Biochemist: The target is an addiction module antidote protein of the HigA family, from an unclassified Hyphomicrobium.

Target sequence: MAMYKSLDGSDAAPLHPGEILRVDILPNLAMTPAELASHLGVPRAALDGLLSERSGITPNLAQRLGLVLGHGAHHWLALQMHYDLWKATEIQPDDIRPISWSRRSRTAHTGHTSAPAQ

Starting nanobody sequence: QVQLVESGGGLVQAGGSLRLSCAASGFTGEIIRVRWYRQAPGKEREWVAAISWSTGRTYYADSVKGRFTISRDNAKNTVYLQMNSLKPEDTAVYYCNVVTRVALLFLVDYWGQGTQVTVSA

Structural biologist: The structures are computed, as is every rise or fall in binding, and none has been checked by measurement.

Biochemist: Numbering straight along each chain, the first round is L107G in the nanobody's CDR3. How does it fare?

Structural biologist: It is strongly disfavored by the calculation. Binder L107 packs against target L15, I20 and D24, and forms a backbone hydrogen bond with L15. With glycine, no reliable binding pose emerges. Removing the side chain probably empties a hydrophobic patch and loosens the backbone.

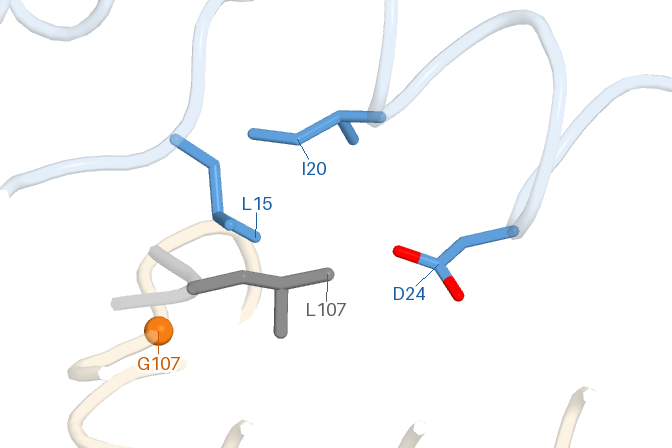
L107G beside target L15, I20 and D24, with the old side chain gray, the new one orange and target residues blue. Each close-up shows one of several predicted models, with close polar atoms joined by dashes; the text follows the consensus of the predictions, so the two can differ.

Biochemist: What about G29N in CDR1?

Structural biologist: Predicted binding is improved, so this becomes the running best. Neither glycine nor asparagine holds a steady contact with the target here, so the contacts don't explain the gain.

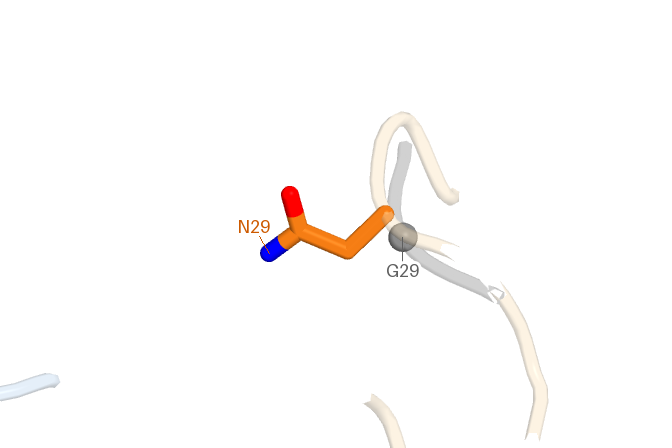
G29N, with no target residue close enough to be drawn.

Biochemist: And F106Y together with D109G, both in CDR3?

Structural biologist: Predicted binding is essentially unchanged, and the pair is not kept. Tyrosine preserves the phenylalanine's packing on target helix residues L79 and H82 and adds P14. Glycine gives up the aspartate's contact with target L15 but retains the backbone hydrogen bond to A13. Both may be tolerated, or their effects may cancel.

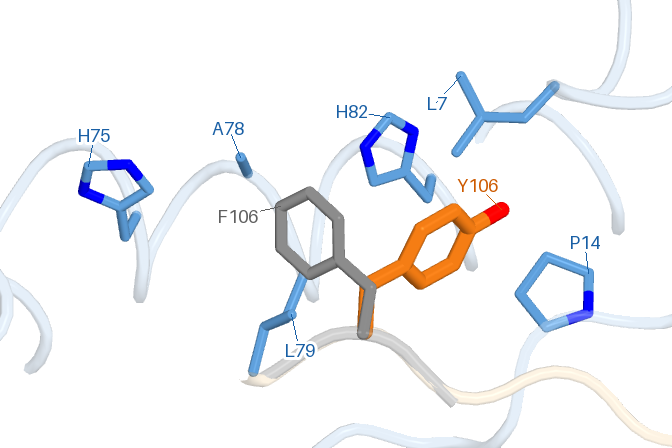
F106Y among target L7, P14, H75, A78, L79 and H82.

Biochemist: What does L105N do in the same loop?

Structural biologist: It comes out far behind in the prediction. Binder L105 nestles against target H71, H75, W76 and L79, and the asparagine variant has no dependable pose. A polar amide is probably a poor substitute among those rings and hydrophobic side chains.

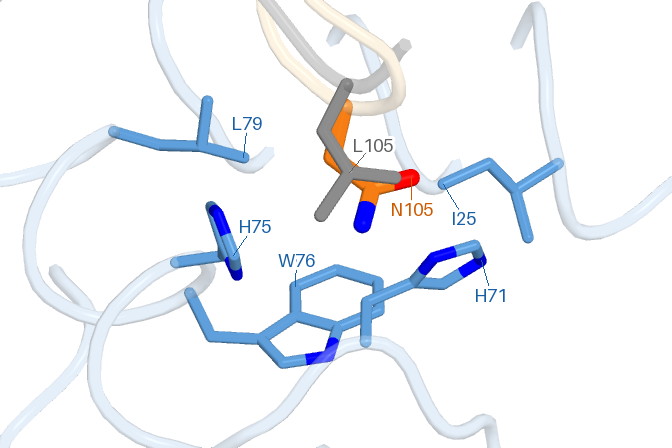
L105N overlaid on the earlier design's pose, with target I25, H71, H75, W76 and L79.

Biochemist: Back at binder position 107, how does L107Y compare?

Structural biologist: Predicted binding is reduced, so leucine stays. Tyrosine keeps the backbone bond to target L15 and the packing on L15 and D24, but loses I20. Nearby, binder L104 gains a backbone hydrogen bond to target H75, while binder L105 loses target L79. Together with the glycine result, this suggests a site that fits leucine's size and shape.

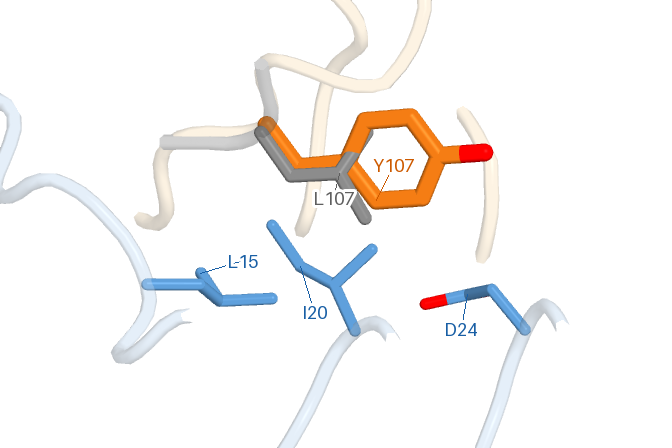
L107Y with target L15, I20 and D24.

Biochemist: And L104I, also in CDR3?

Structural biologist: That is favored by the calculation and joins the running best. Leucine packs only on target H71, whereas isoleucine reaches both H71 and H75 and adds a backbone hydrogen bond to H75. Branching closer to the backbone may seat it better against the two histidines.

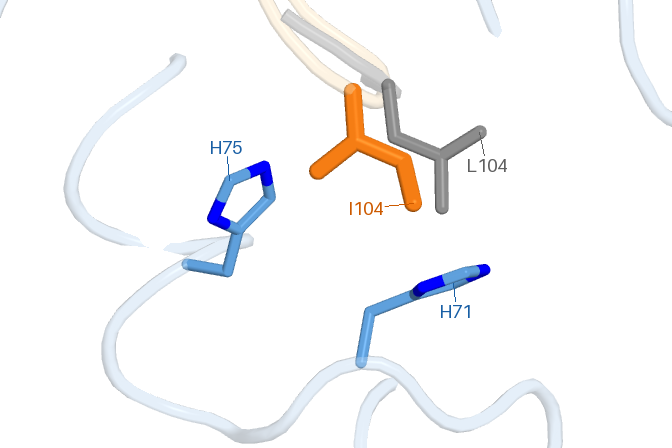
L104I beside target H71 and H75.

Biochemist: What happens when D109G is paired with T100V in CDR3?

Structural biologist: The pair comes out ahead in the prediction, and both are carried forward. Binder position 100 has no stable target contact before or after. Glycine again keeps the bond to target A13 and loses L15. Binder I104 also loses its hydrogen bond to target H75, and binder V108 its contact with target P14. These contacts don't account for the gain, and neither change is tested alone.

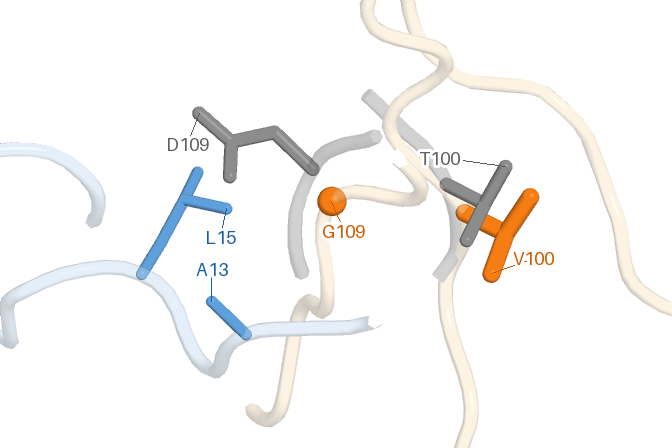
D109G and T100V, with target A13 and L15.

Biochemist: How about V99I, near the start of CDR3?

Structural biologist: It is disfavored by the calculation, so valine remains. Both side chains rest on target L15, and binder V108 even regains target P14. The extra carbon might crowd the site, but the contacts show no clear cause.

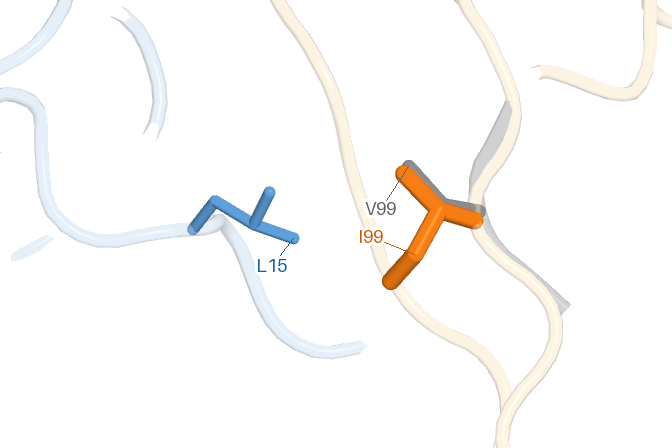
V99I next to target L15.

Biochemist: What is the outcome of R33P in CDR1?

Structural biologist: Predicted binding is sharply reduced. Binder R33 forms salt bridges with target E19 and D24 and lies against V23, all in helix. Proline only grazes V23, the nanobody shifts, and binder I104 loses target H75. Losing the positive charge opposite two acids is a likely cause, though proline may also distort the backbone.

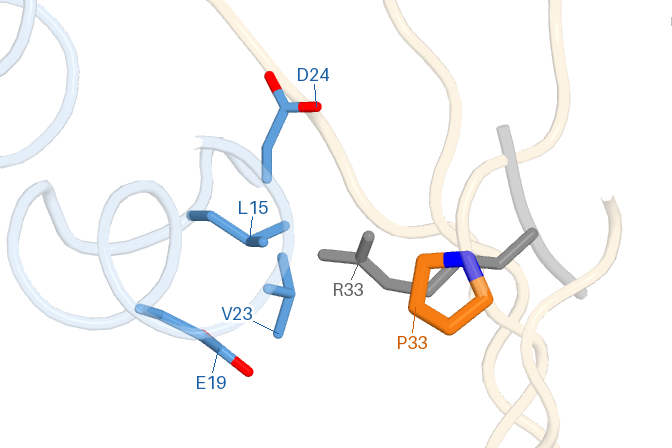
R33P with target L15, E19, V23 and D24.

Biochemist: And R33S with R35F, both in CDR1?

Structural biologist: They fall far behind in the prediction. The salt bridges from binder R33 disappear, as does the one from binder R35 to target E19. Serine hardly reaches target V23, and phenylalanine just brushes E19 and V23. In the shifted pose, binder R101 pairs with target D24, without rescuing the design. The acidic patch seems to need positive partners, although this round cannot separate the two arginines.

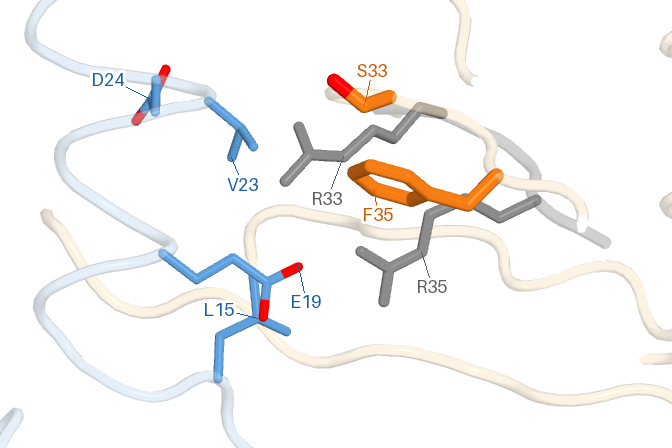
R33S and R35F with target L15, E19, V23 and D24.

Biochemist: What does S54K in CDR2 do?

Structural biologist: Predicted binding is about the same, and serine is retained. Neither residue makes a lasting target contact, so the added charge apparently finds no partner.

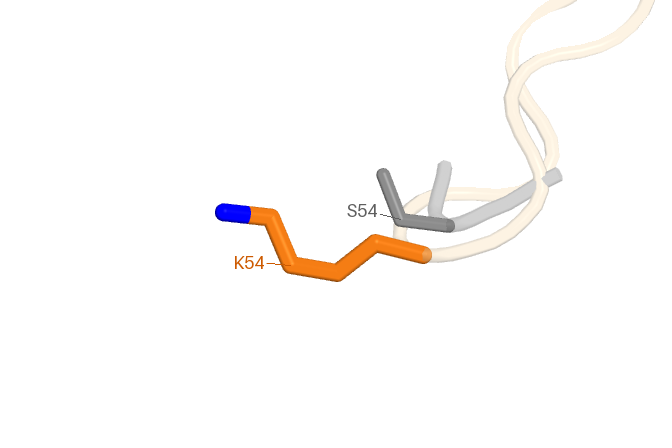
S54K, with no target residue near enough to appear.

Biochemist: And lysine in CDR3, with F106K?

Structural biologist: The calculation strongly disfavors it. Binder F106 now packs on target P14, L79 and H82, and lysine keeps only L79. The pose moves, with binder L105 losing target H75 and binder V108 gaining target P14. Since tyrosine appears tolerated in the earlier pair, this site probably prefers a broad aromatic ring to a flexible, charged chain.

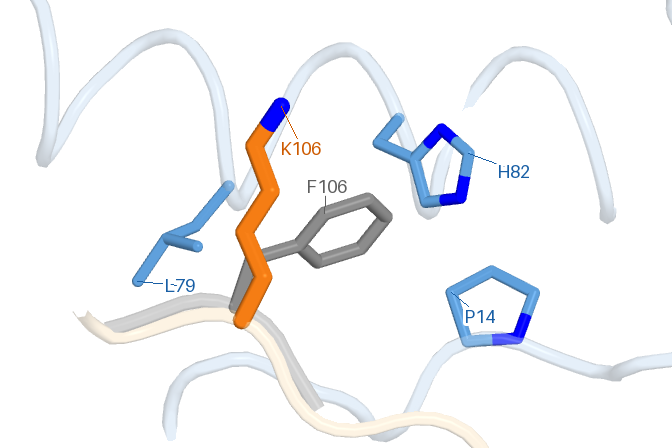
F106K with target P14, L79 and H82.

Biochemist: How do G109V and Y110H fare at the end of CDR3?

Structural biologist: Predicted binding is reduced, and neither is adopted. Valine keeps the backbone bond to target A13 and adds packing on A13 and L15, while histidine rests on target A12 as tyrosine does. The pose shifts, bringing binder V102, F106 and V108 against target D8, L7 and P14 respectively. The added contacts don't explain the loss, and either change could be responsible.

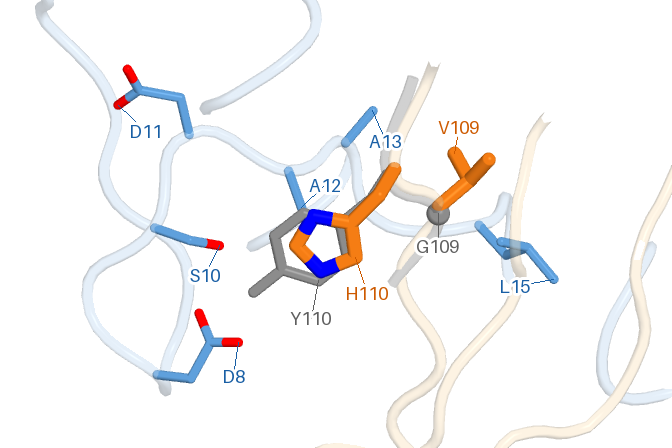
G109V and Y110H with target D8, S10, D11, A12, A13 and L15.

Biochemist: What about Y110V by itself?

Structural biologist: It comes out ahead in the prediction and becomes the running best. Tyrosine packs on target A12, whereas valine meets L7, in a loop near the target's N-terminus. Binder framework residue V2 also reaches target L7, binder N29 hydrogen-bonds to target S6, and binder F106 picks up target Y4. A small hydrophobic side chain may let that loop settle against the nanobody.

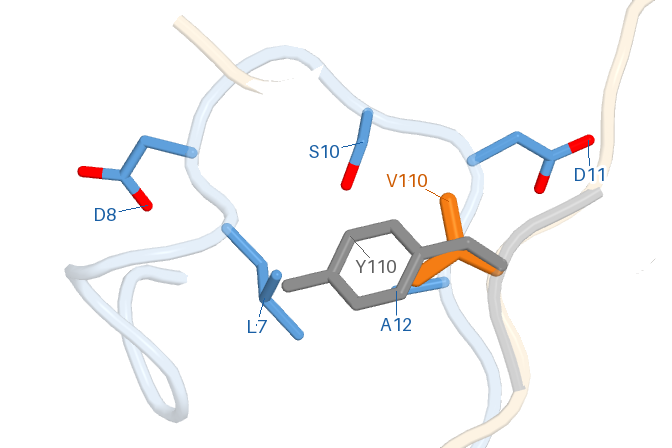
Y110V with target L7, D8, S10, D11 and A12.

Biochemist: Returning to binder position 105, what does L105T give?

Structural biologist: It is disfavored by the calculation and dropped. Threonine touches target I25 and hydrogen-bonds to H75, but gives up leucine's packing on H71, H75, W76 and L79. Binder I104 loses target H75 as well. As with asparagine, a polar group seems unable to replace the hydrophobic fit.

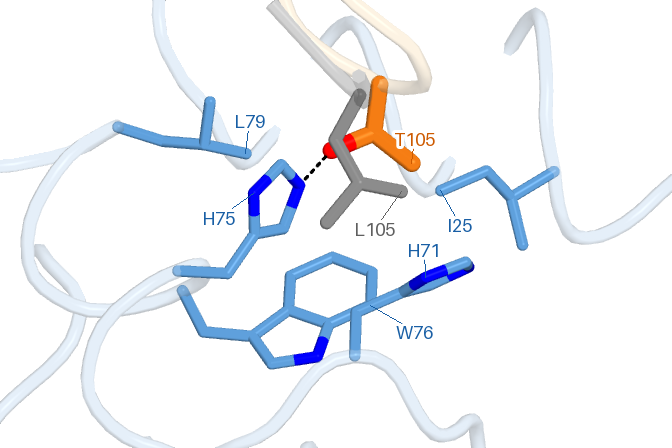
L105T with target I25, H71, H75, W76 and L79.

Biochemist: And L105I combined with G109L?

Structural biologist: Predicted binding is greatly reduced. No trustworthy pose remains to compare with binder L105's packing around target W76, or binder G109's backbone bond to target A13. Isoleucine may have the wrong shape despite being hydrophobic, or leucine may crowd position 109. The pair can't tell us which.

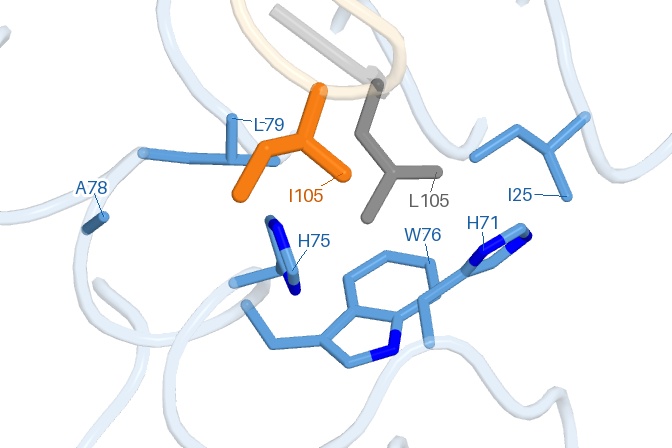
L105I overlaid on the earlier design's pose, with target I25, H71, H75, W76, A78 and L79.

Biochemist: How does V102R in CDR3 turn out?

Structural biologist: It comes out behind in the prediction, so valine stays. Binder V102 packs on target Y4, while arginine merely skims A12. Binder V2 and V108 both lose target L7, and binder N29 loses its bond to target S6. The long, charged side chain probably unsettles the target's N-terminal loop.

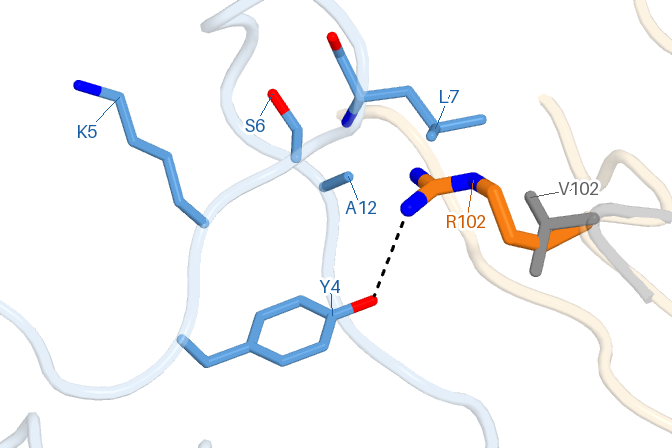
V102R with target Y4, K5, S6, L7 and A12.

Biochemist: And I104M with L107P?

Structural biologist: The pair is heavily disfavored by the calculation. Binder I104 packs on target H71 and H75, and binder L107 on target L15, I20 and D24, but the variant cannot be placed reliably. Proline lacks a backbone amide hydrogen and could disrupt the pairing with target L15. That makes it a plausible cause, though methionine's share is unknown.

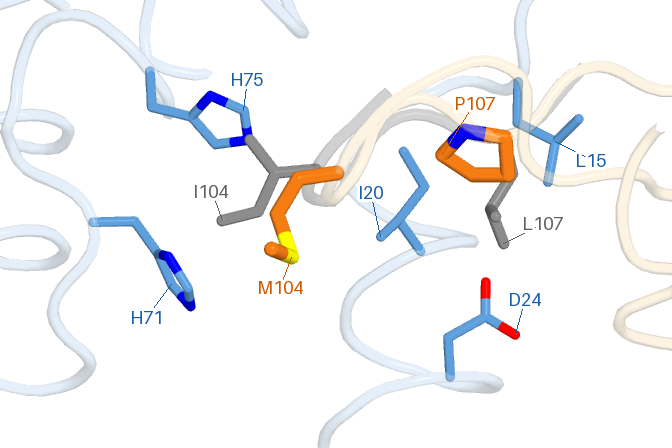
L107P and I104M with target L15, I20, D24, H71 and H75.

Biochemist: Which design is best overall?

Structural biologist: The one carrying G29N, T100V, L104I, D109G and Y110V. Its predicted binding is greatly improved over the start, and its interface is modelled with confidence.

Final nanobody sequence: QVQLVESGGGLVQAGGSLRLSCAASGFTNEIIRVRWYRQAPGKEREWVAAISWSTGRTYYADSVKGRFTISRDNAKNTVYLQMNSLKPEDTAVYYCNVVVRVAILFLVGVWGQGTQVTVSA

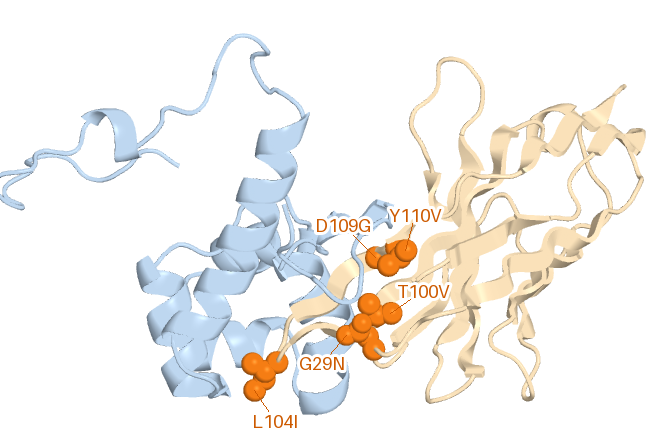
The whole final complex, with the target pale blue, the binder pale orange and side chains that differ from the start as orange spheres.

Biochemist: So what does this target want from a binder?

Structural biologist: The predictions favor a hydrophobic CDR3 with closely fitted side chains. That means isoleucine at 104 against target H71 and H75, leucine at 105 against those histidines plus W76 and L79, an aromatic ring at 106 against P14, L79 and H82, and leucine at 107 against L15, I20 and D24. The backbones of binder L107, G109 and W111 bond to target L15, A13 and D11 respectively, with binder V108 packed alongside.

They also favor arginines at binder 33 and 35, facing the acidic patch of target E19 and D24. Compact valines suit binder 99, 102 and 110, meeting target L15, Y4 and L7 respectively, and binder N29 ends up hydrogen-bonded to target S6.

The predictions argue against polar residues at binder 105, lysine at 106, arginine at 102, glycine or tyrosine at 107, and removing the positive charge from CDR1. Proline at 107 and larger hydrophobic residues at 109 also look unfavorable, though they appear only in paired changes.